Refining a minibinder against a Marinimicrobia transcriptional regulator

The target is a transcriptional regulator from Candidatus Marinimicrobia, or possibly one domain of it. The site is mostly helical and rich in arginine and lysine.

Target sequence: MKQPRLHPEILTVLSNYSNRTELEDFLLDLLTPNEIVEIGNRWELIKLLVDGVPQRVIAKQLGISLGKISRGARELKYGHDGFKKALQFILTQSKTNPA

Starting 83-residue binder: SKVSEKKLKKASKDYEKKYDIKKFKSEDDVEDKVERFVVWFSKGGKGKGKKKPAEAYTDEEVEMTNIMIDYITDKYEAYLAAQ

Computed backbone of the complex, before any changes:
């Protein structure tokens, strides 16, 4: 399948940051403001879907379309398990390092 | 409520008659056109297919959107892969 792939140098850069400020600086340069908002919304809708929140409630809460939420549900079900692994990482970090 | 298999087959055919997926520019078109299609289809194939406020969609419309997003996304990605 001819799925688009990330440029390998981008993967190298992303995987080698240890400083969150430097990582964020790179992403802010790389992404447009709309793209920054869209990835944040995508992460938030994924969390709400895993929590079992109904899709219409998510759409109203985040101000995003049902189509985008349905796409997120598809990625969660049929994607690369990247969202599931990332969510587990965040949940583990919250338990280990409560603010 | 569930969407019947017969209704899904009709919706799939009607969508492909209404939209040429080979002319889509990205998955954003899939998402937009499916949501609009579901509104149009729910009205018996009438009107402009204007998106509704999130809370105004029925359970059947939400289910149809999810199923159609899966179906049309699969077809669109298969088309891109064949290029």
């Amino acid at each position: 399948m001819k799925q688009p792939r990330l440029h390998p140098e981008i993967l190298t850069v992303l995987s080698n940051y240890s400083n969150r400020t430097e990582l964020e600086d790179f992403l802010l340069d790389l992404l447009t403001p709309n793209e920054i908002v869209e990835i944040g919304n995508r992460w938030e809708l994924i969390k709400l879907l895993v929590d079992g929140v109904p899709q219409r409630v998510i759409a109203k809460q985040l101000g995003i379309s049902l189509g985008k939420i349905s796409r997120g549900a598809r990625e969660l079900k049929y994607g690369h398990d990247g969202f599931k692994k990332a969510l587990q990482f965040i949940l583990t970090q919250s338990k280990t390092n409560p603010a | 409520s569930k969407v019947s298999e017969k209704k899904l087959k009709k919706a799939s055919k009607d969508y492909e008659k209404k939209y040429d997926i080979k002319k889509f520019k990205s998955e954003d078109d899939v998402e937009d056109k499916v949501e609009r299609f579901v509104v149009w289809f729910s009205k018996g194939g009438k009107g402009k297919g204007k998106k509704k406020p999130a809370e105004a969609y029925t359970d059947e419309e939400v289910e149809m959107t999810n199923i159609m997003i899966d179906y049309i996304t699969d077809k669109y990605e298969a088309y891109l892969a064949a290029q």

All structures and binding outcomes here are computed predictions, not measurements.

The binder meets the site through its second and third helices and the loop between them. They face a stretch of the target running from Leu66 through Gly67, Lys68, Ser70 and Arg71 to Arg74, with Gln55 and Arg56 alongside. Each variant makes one or more swaps in the binder and is compared with the best design so far.

Variant 1. Ile69Met and Thr73Met both alter the third helix. Ile69 rests against target Ser70, while Thr73 hydrogen-bonds to target Arg71 and leans on Arg74. The variant, modelled with the target, is seemingly a stronger binder, and both swaps are kept. Met69 spreads across Gly67, Ser70 and Arg71, and Met73 lies against both arginines. Long, flexible, nonpolar side chains probably suit the exposed glycine and the arginines' hydrocarbon stems, enough to offset the lost hydrogen bond and lost salt bridges at binder Asp70 and Glu77. Neither methionine can be credited alone.

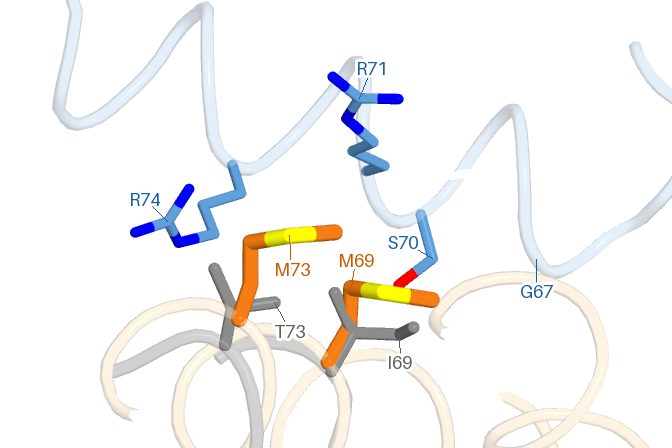
Ile69Met and Thr73Met beside target Gly67, Ser70, Arg71 and Arg74, with old side chains in gray, new ones in orange and target residues in blue. The close-ups each come from a single predicted structure, whose polar contacts are dashed; the text goes by what most predictions agree on, which may be fewer bonds.

Variant 2. Next come Thr65Ala, Asp74Glu and Glu77Leu, on the same helix. Thr65 touches target Leu66 and has a backbone hydrogen bond with Ser70, while both acids form salt bridges with target Arg74. The swaps are predicted to hurt binding and are dropped. Ala65 still touches Leu66 but lacks the hydrogen bond, and Glu74 and Leu77 only graze Arg74. Losing those salt bridges is a likely cause. Glu74 keeps its charge, so an acid's reach may matter too.

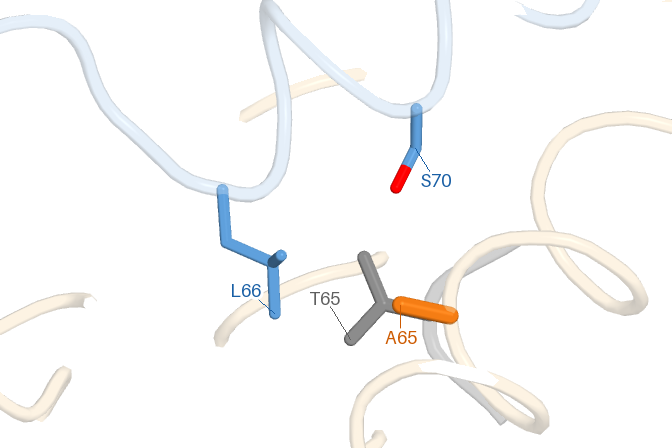
Thr65Ala with target Leu66 and Ser70.

Variant 3. This variant combines Glu31Arg, Met69Ile and Asp70Asn. Glu31, on the second helix, lies against target Gly67 and pairs with Lys68 and Arg71. Met69 covers Gly67, Ser70 and Arg71, and Asp70 touches target Arg74 and pairs with Lys77. Together, the swaps severely impair predicted binding and are discarded. No reliable bound arrangement emerges, so there are no new contacts to read. An arginine facing Lys68 and Arg71 would be expected to repel them, though the shorter residue at 69 and the neutralized Asp70 may share the blame.

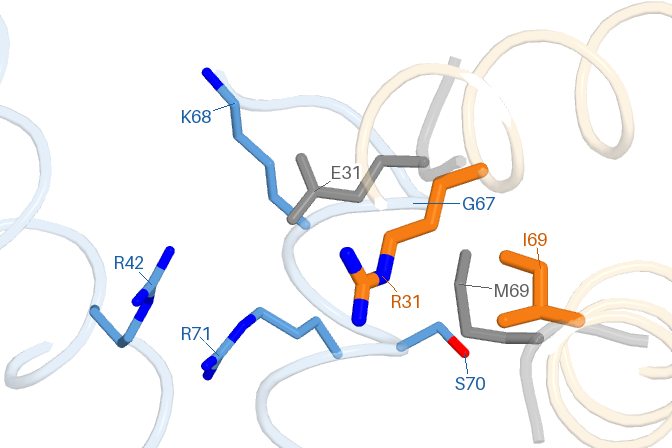
Glu31Arg and Met69Ile with target Arg42, Gly67, Lys68, Ser70 and Arg71.

Variant 4. Glu31Asp shortens the acid that sits against target Gly67, Lys68 and Arg71. With this swap the modelled complex is tighter, and Asp31 is carried forward. It touches the same residues and keeps the salt bridge to Arg71, though not the one to Lys68. Nearby, binder Glu35 gains a hydrogen bond to target Ser65 and settles against Gly67. The shorter side chain may let the second helix seat more snugly while preserving a useful charge.

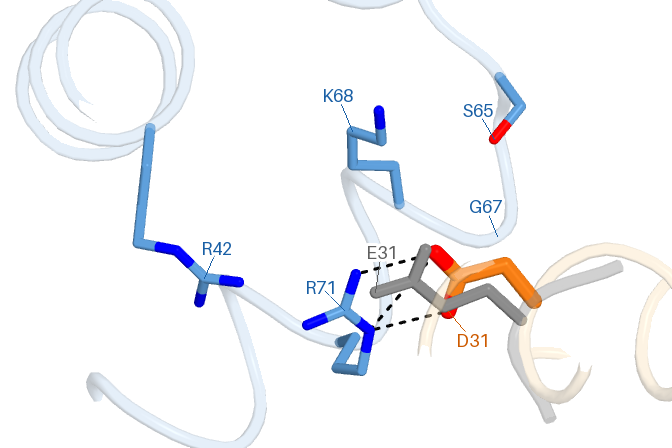
Glu31Asp with target Arg42, Ser65, Gly67, Lys68 and Arg71.

Variant 5. Ala56Glu adds a charge at a loop position that has no lasting contact with the target. In the prediction, it looks like neither a better nor a worse binder, and the best design so far stands. Glu56 finds no partner either. Some neighboring contacts with target Leu66 and Ala59 slip, apparently at little cost.

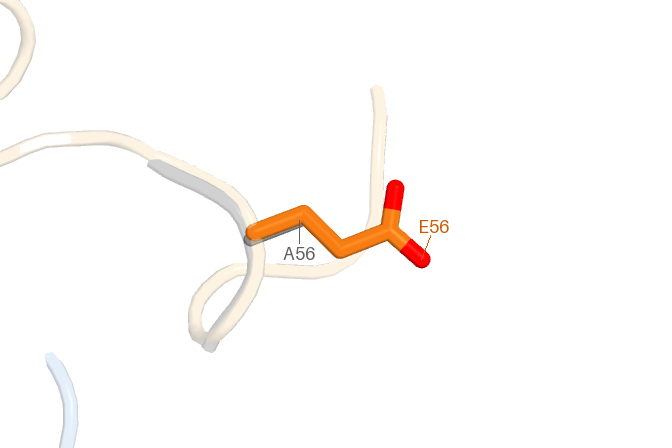
Ala56Glu, with no target residue near enough to draw.

Variant 6. Tyr57Leu, Asp59Asn and Ala81His arrive together. Tyr57, in the loop, rests on target Leu66 and has a backbone hydrogen bond with Arg56. Asp59 forms a salt bridge with that arginine, and Ala81 touches target Lys2. Affinity is estimated to be far lower, so none is kept. Leu57 and His81 retain their predecessors' contacts, but Asn59 offers Arg56 only a neutral hydrogen bond, and binder Glu35 loses its hold on Leu66. The missing charge and the missing aromatic ring are both plausible causes.

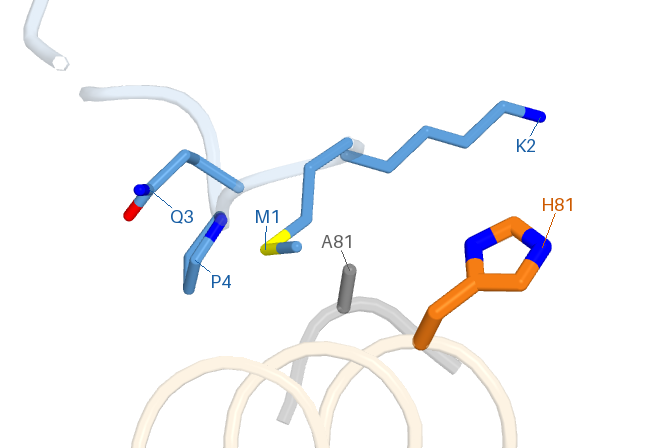
Ala81His with target Met1, Lys2, Gln3 and Pro4.

Variant 7. Asp28Glu, Asp31Ile and Glu35Gln change the acidic face of the second helix. Asp28 pairs with target Lys68 but sits near the like-charged Glu38. Asp31 pairs with target Arg71, and Glu35 hydrogen-bonds to Ser65 and the backbone of Leu66 and Gly67. The modelled variant is seemingly a weaker binder and is set aside. Glu28 scarcely reaches Lys68, Ile31 fills the space without a salt bridge, and Gln35 keeps a hydrogen bond only to Gly67. This suggests that the surface needs well-placed charges as well as packing.

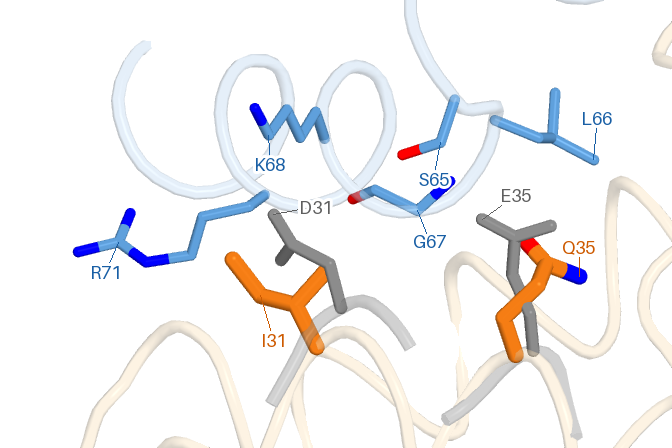
Asp31Ile and Glu35Gln with target Ser65, Leu66, Gly67, Lys68 and Arg71.

Variant 8. Lys23Asp reverses the charge of a loop residue that makes no regular contact with the target. It is not predicted to change binding appreciably, and Lys23 stays. Asp23 also remains clear of the target. Extra negative charge seems to do little, even against a basic site, when it has no partner.

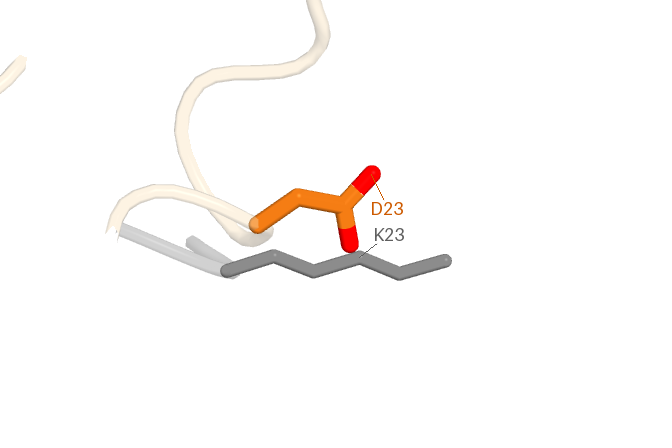
Lys23Asp, with no target residue close enough to show.

Variant 9. Glu27Asp shortens a second-helix acid that lies against target Arg71. Swapped into the best design so far, it impairs predicted binding and is not adopted. Asp27 actually gains a salt bridge to Arg71, but binder Asp31 loses its packing against that arginine and picks up a salt bridge to Lys68. The disturbed fit around Arg71 may cost more than the new pairs return. Shortening an acid is no general recipe.

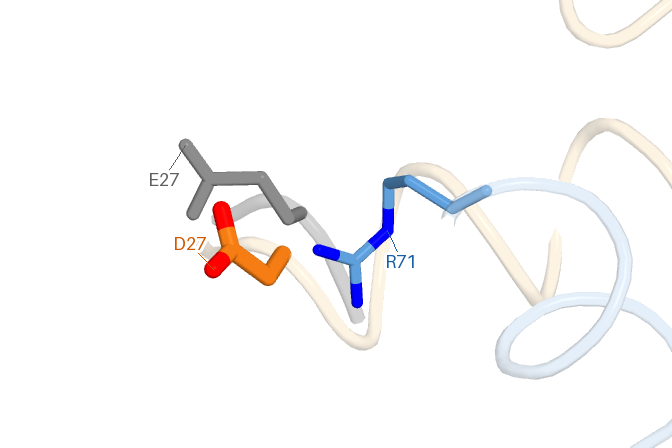
Glu27Asp with target Arg71.

Variant 10. Glu27Asp now appears with Ala54Lys. Glu27 lies against target Arg71, and Ala54, in the loop, touches target Ala59. The complex is predicted to be much weaker, and both swaps are dropped. No dependable placement of the binder is found. Since Glu27Asp alone does less damage, the lysine probably adds to it, perhaps by crowding a long, positive side chain in near target Arg56 and Lys60.

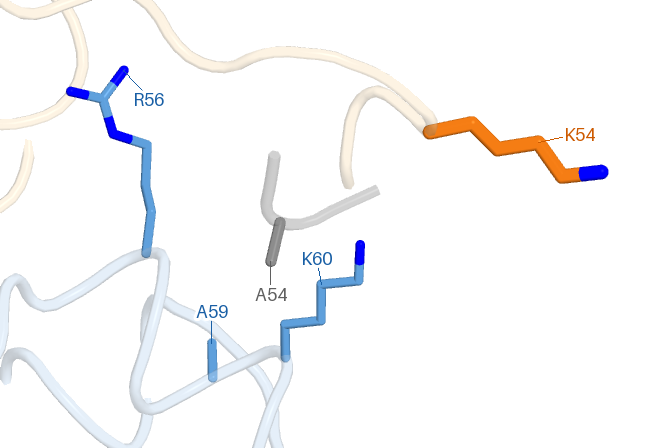
Ala54Lys, laid onto the earlier design's pose, with target Arg56, Ala59 and Lys60.

Variant 11. Asp14Leu, Asn66Ser and Glu77Leu are made together. Asp14, on the first helix, has no stable target contact. Asn66, on the third, hydrogen-bonds to target Gln55 and Ser70, while Glu77 pairs with target Arg74 and lies near the like-charged Glu75. The variant looks like a far worse binder in the model and is rejected. Ser66 only brushes Ser70, neither leucine engages the target, and binder Glu27 and Asp31 lose their packing on Arg71. Giving up polar anchors along the third helix probably loosens the wider interface.

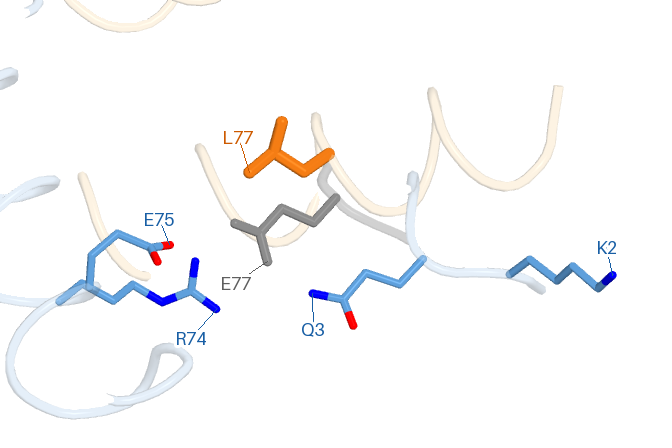
Glu77Leu with target Lys2, Gln3, Arg74 and Glu75.

Variant 12. Asn66Thr alone replaces the amide that links target Gln55 and Ser70. Affinity is estimated to be lower than that of the best design so far, so Asn66 remains. Thr66 makes only glancing contact with either partner, and binder Asp70 shifts its salt bridge from target Lys77 to Arg74. Like serine, threonine seems too short to do the job of asparagine, whose amide can both donate and accept hydrogen bonds.

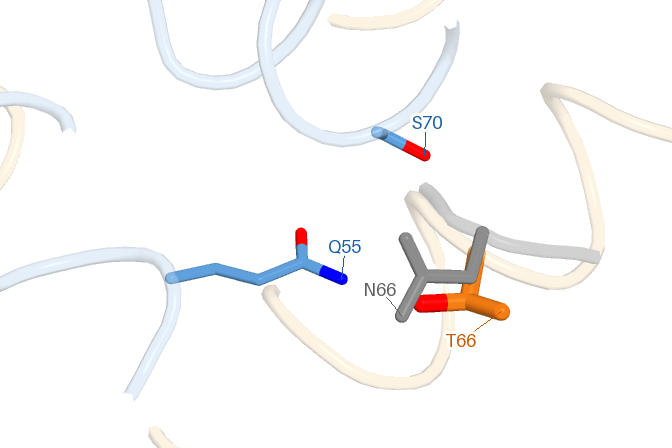
Asn66Thr with target Gln55 and Ser70.

Variant 13. Glu5Ala and Trp40Tyr alter the first and second helices, at positions with no persistent target contact. The modelled variant is seemingly a much weaker binder and is discarded. The new residues do not engage the target either, yet binder Asp31 loses packing on Arg71 and Glu35 on Leu66, while other contacts form. These shifts do not clearly explain so large a drop. One possibility is that Trp40 supports the binder's own fold.

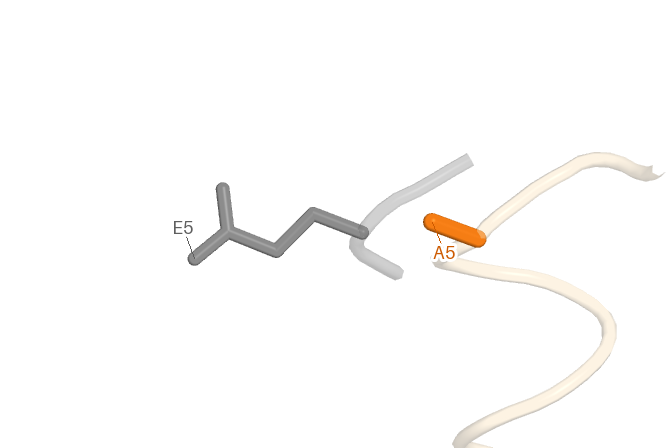
Glu5Ala, with no target residue within drawing range.

Variant 14. This variant carries Lys33Tyr, Ala56Glu and Thr65Ile. Lys33, on the second helix, and Ala56, in the loop, make no consistent target contact, while Thr65 touches target Leu66. The combination is predicted to help binding, and all three swaps are kept. Ile65 lies against Leu66, and binder Ala54 moves from target Ala59 to join it. Tyr33 and Glu56 stay off the interface. A more hydrophobic setting for Leu66 is an appealing explanation, especially as Ala56Glu alone was neutral, but an indirect contribution from Tyr33 cannot be excluded.

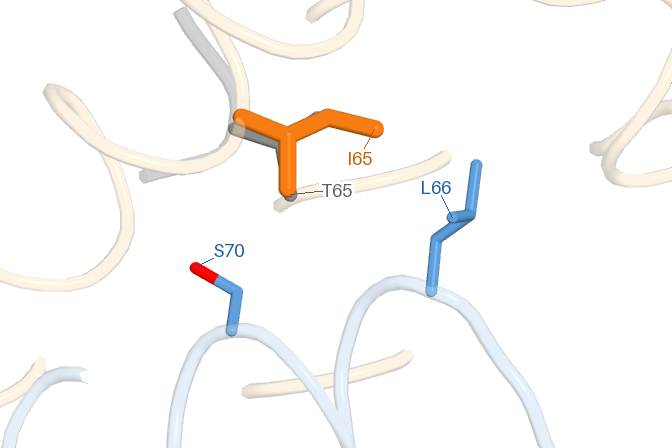
Thr65Ile with target Leu66 and Ser70.

Variant 15. Tyr57Gln is paired with Asp74Gln. Tyr57 covers target Leu66 and has a backbone hydrogen bond with Arg56, and Asp74 forms a salt bridge with target Arg74. Introduced into the best design so far, the pair impairs predicted binding and is dropped. Gln57 preserves the tyrosine's contacts, but Gln74 hardly meets the arginine. The lost salt bridge is the visible suspect, although glutamine may also shield Leu66 less well than a ring does.

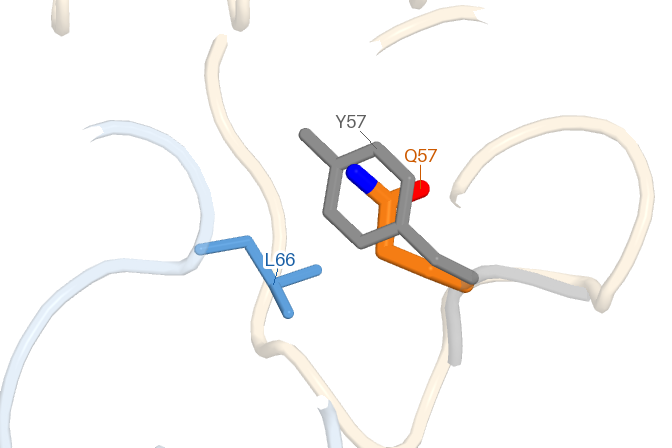
Tyr57Gln with target Leu66.

Variant 16. Asp31Glu, Ile65Phe and Met73Ala come as a set. Asp31 touches target Gly67 and pairs with Arg71, Ile65 rests on target Leu66, and Met73 spans Arg71 and Arg74. With these swaps the modelled complex is far weaker, and none is retained. The binder finds no convincing bound position. Glutamate at 31 did form a complex earlier, so it is unlikely to be the whole cause. Phenylalanine may be too bulky beside Leu66, and alanine would leave the arginine stems uncovered.

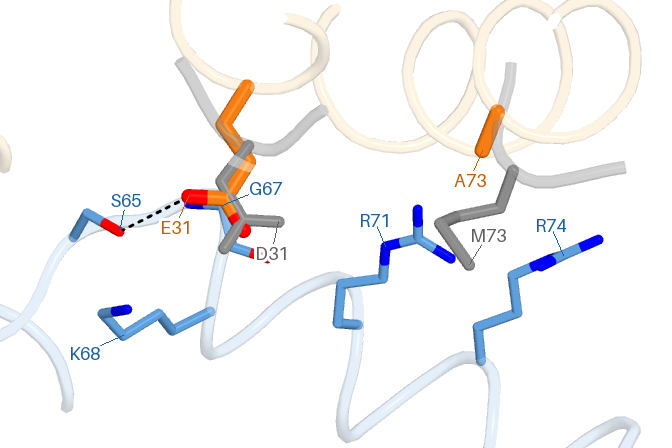
Asp31Glu and Met73Ala with target Ser65, Gly67, Lys68, Arg71 and Arg74.

The best design overall is variant 14, which carries Glu31Asp, Lys33Tyr, Ala56Glu, Thr65Ile, Ile69Met and Thr73Met. It is predicted to bind far better than the starting design, with a confidently modelled interface.

Final sequence: SKVSEKKLKKASKDYEKKYDIKKFKSEDDVDDYVERFVVWFSKGGKGKGKKKPAEEYTDEEVEMINIMMDYIMDKYEAYLAAQ

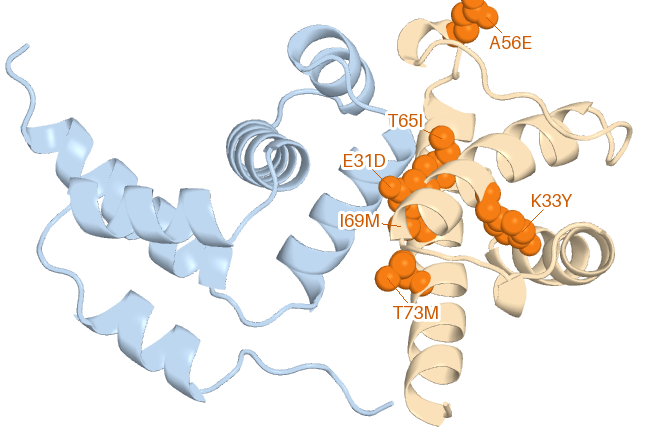
The whole final complex, with the target in pale blue, the binder in pale orange and side chains that differ from the start as orange spheres.

Against this target, the predictions favor a nonpolar center bordered by precisely placed acids. In the center, binder Met69 and Met73 cover target Gly67, Ser70 and the stems of Arg71 and Arg74, while Ala54, Tyr57 and Ile65 surround target Leu66. At the border, binder Asp28 and Asp31 pair with Arg71, Asp59 with Arg56, Asp70 with Lys77, and Asp74 and Glu77 with Arg74. Binder Asn66 and Glu35 supply hydrogen bonds, the former to Gln55 and Ser70, the latter to Ser65 and the Gly67 backbone.

The clearest preferences, from single swaps, are aspartate over glutamate at binder position 31, glutamate over aspartate at 27, and asparagine over threonine at 66. Evidence from combined swaps is less certain, but it argues against positive charge at 31 or 54, neutralizing the acids that face target arginines, shrinking the methionines, and casually replacing off-interface residues such as Trp40. Acids added where they have no partner are predicted to gain little.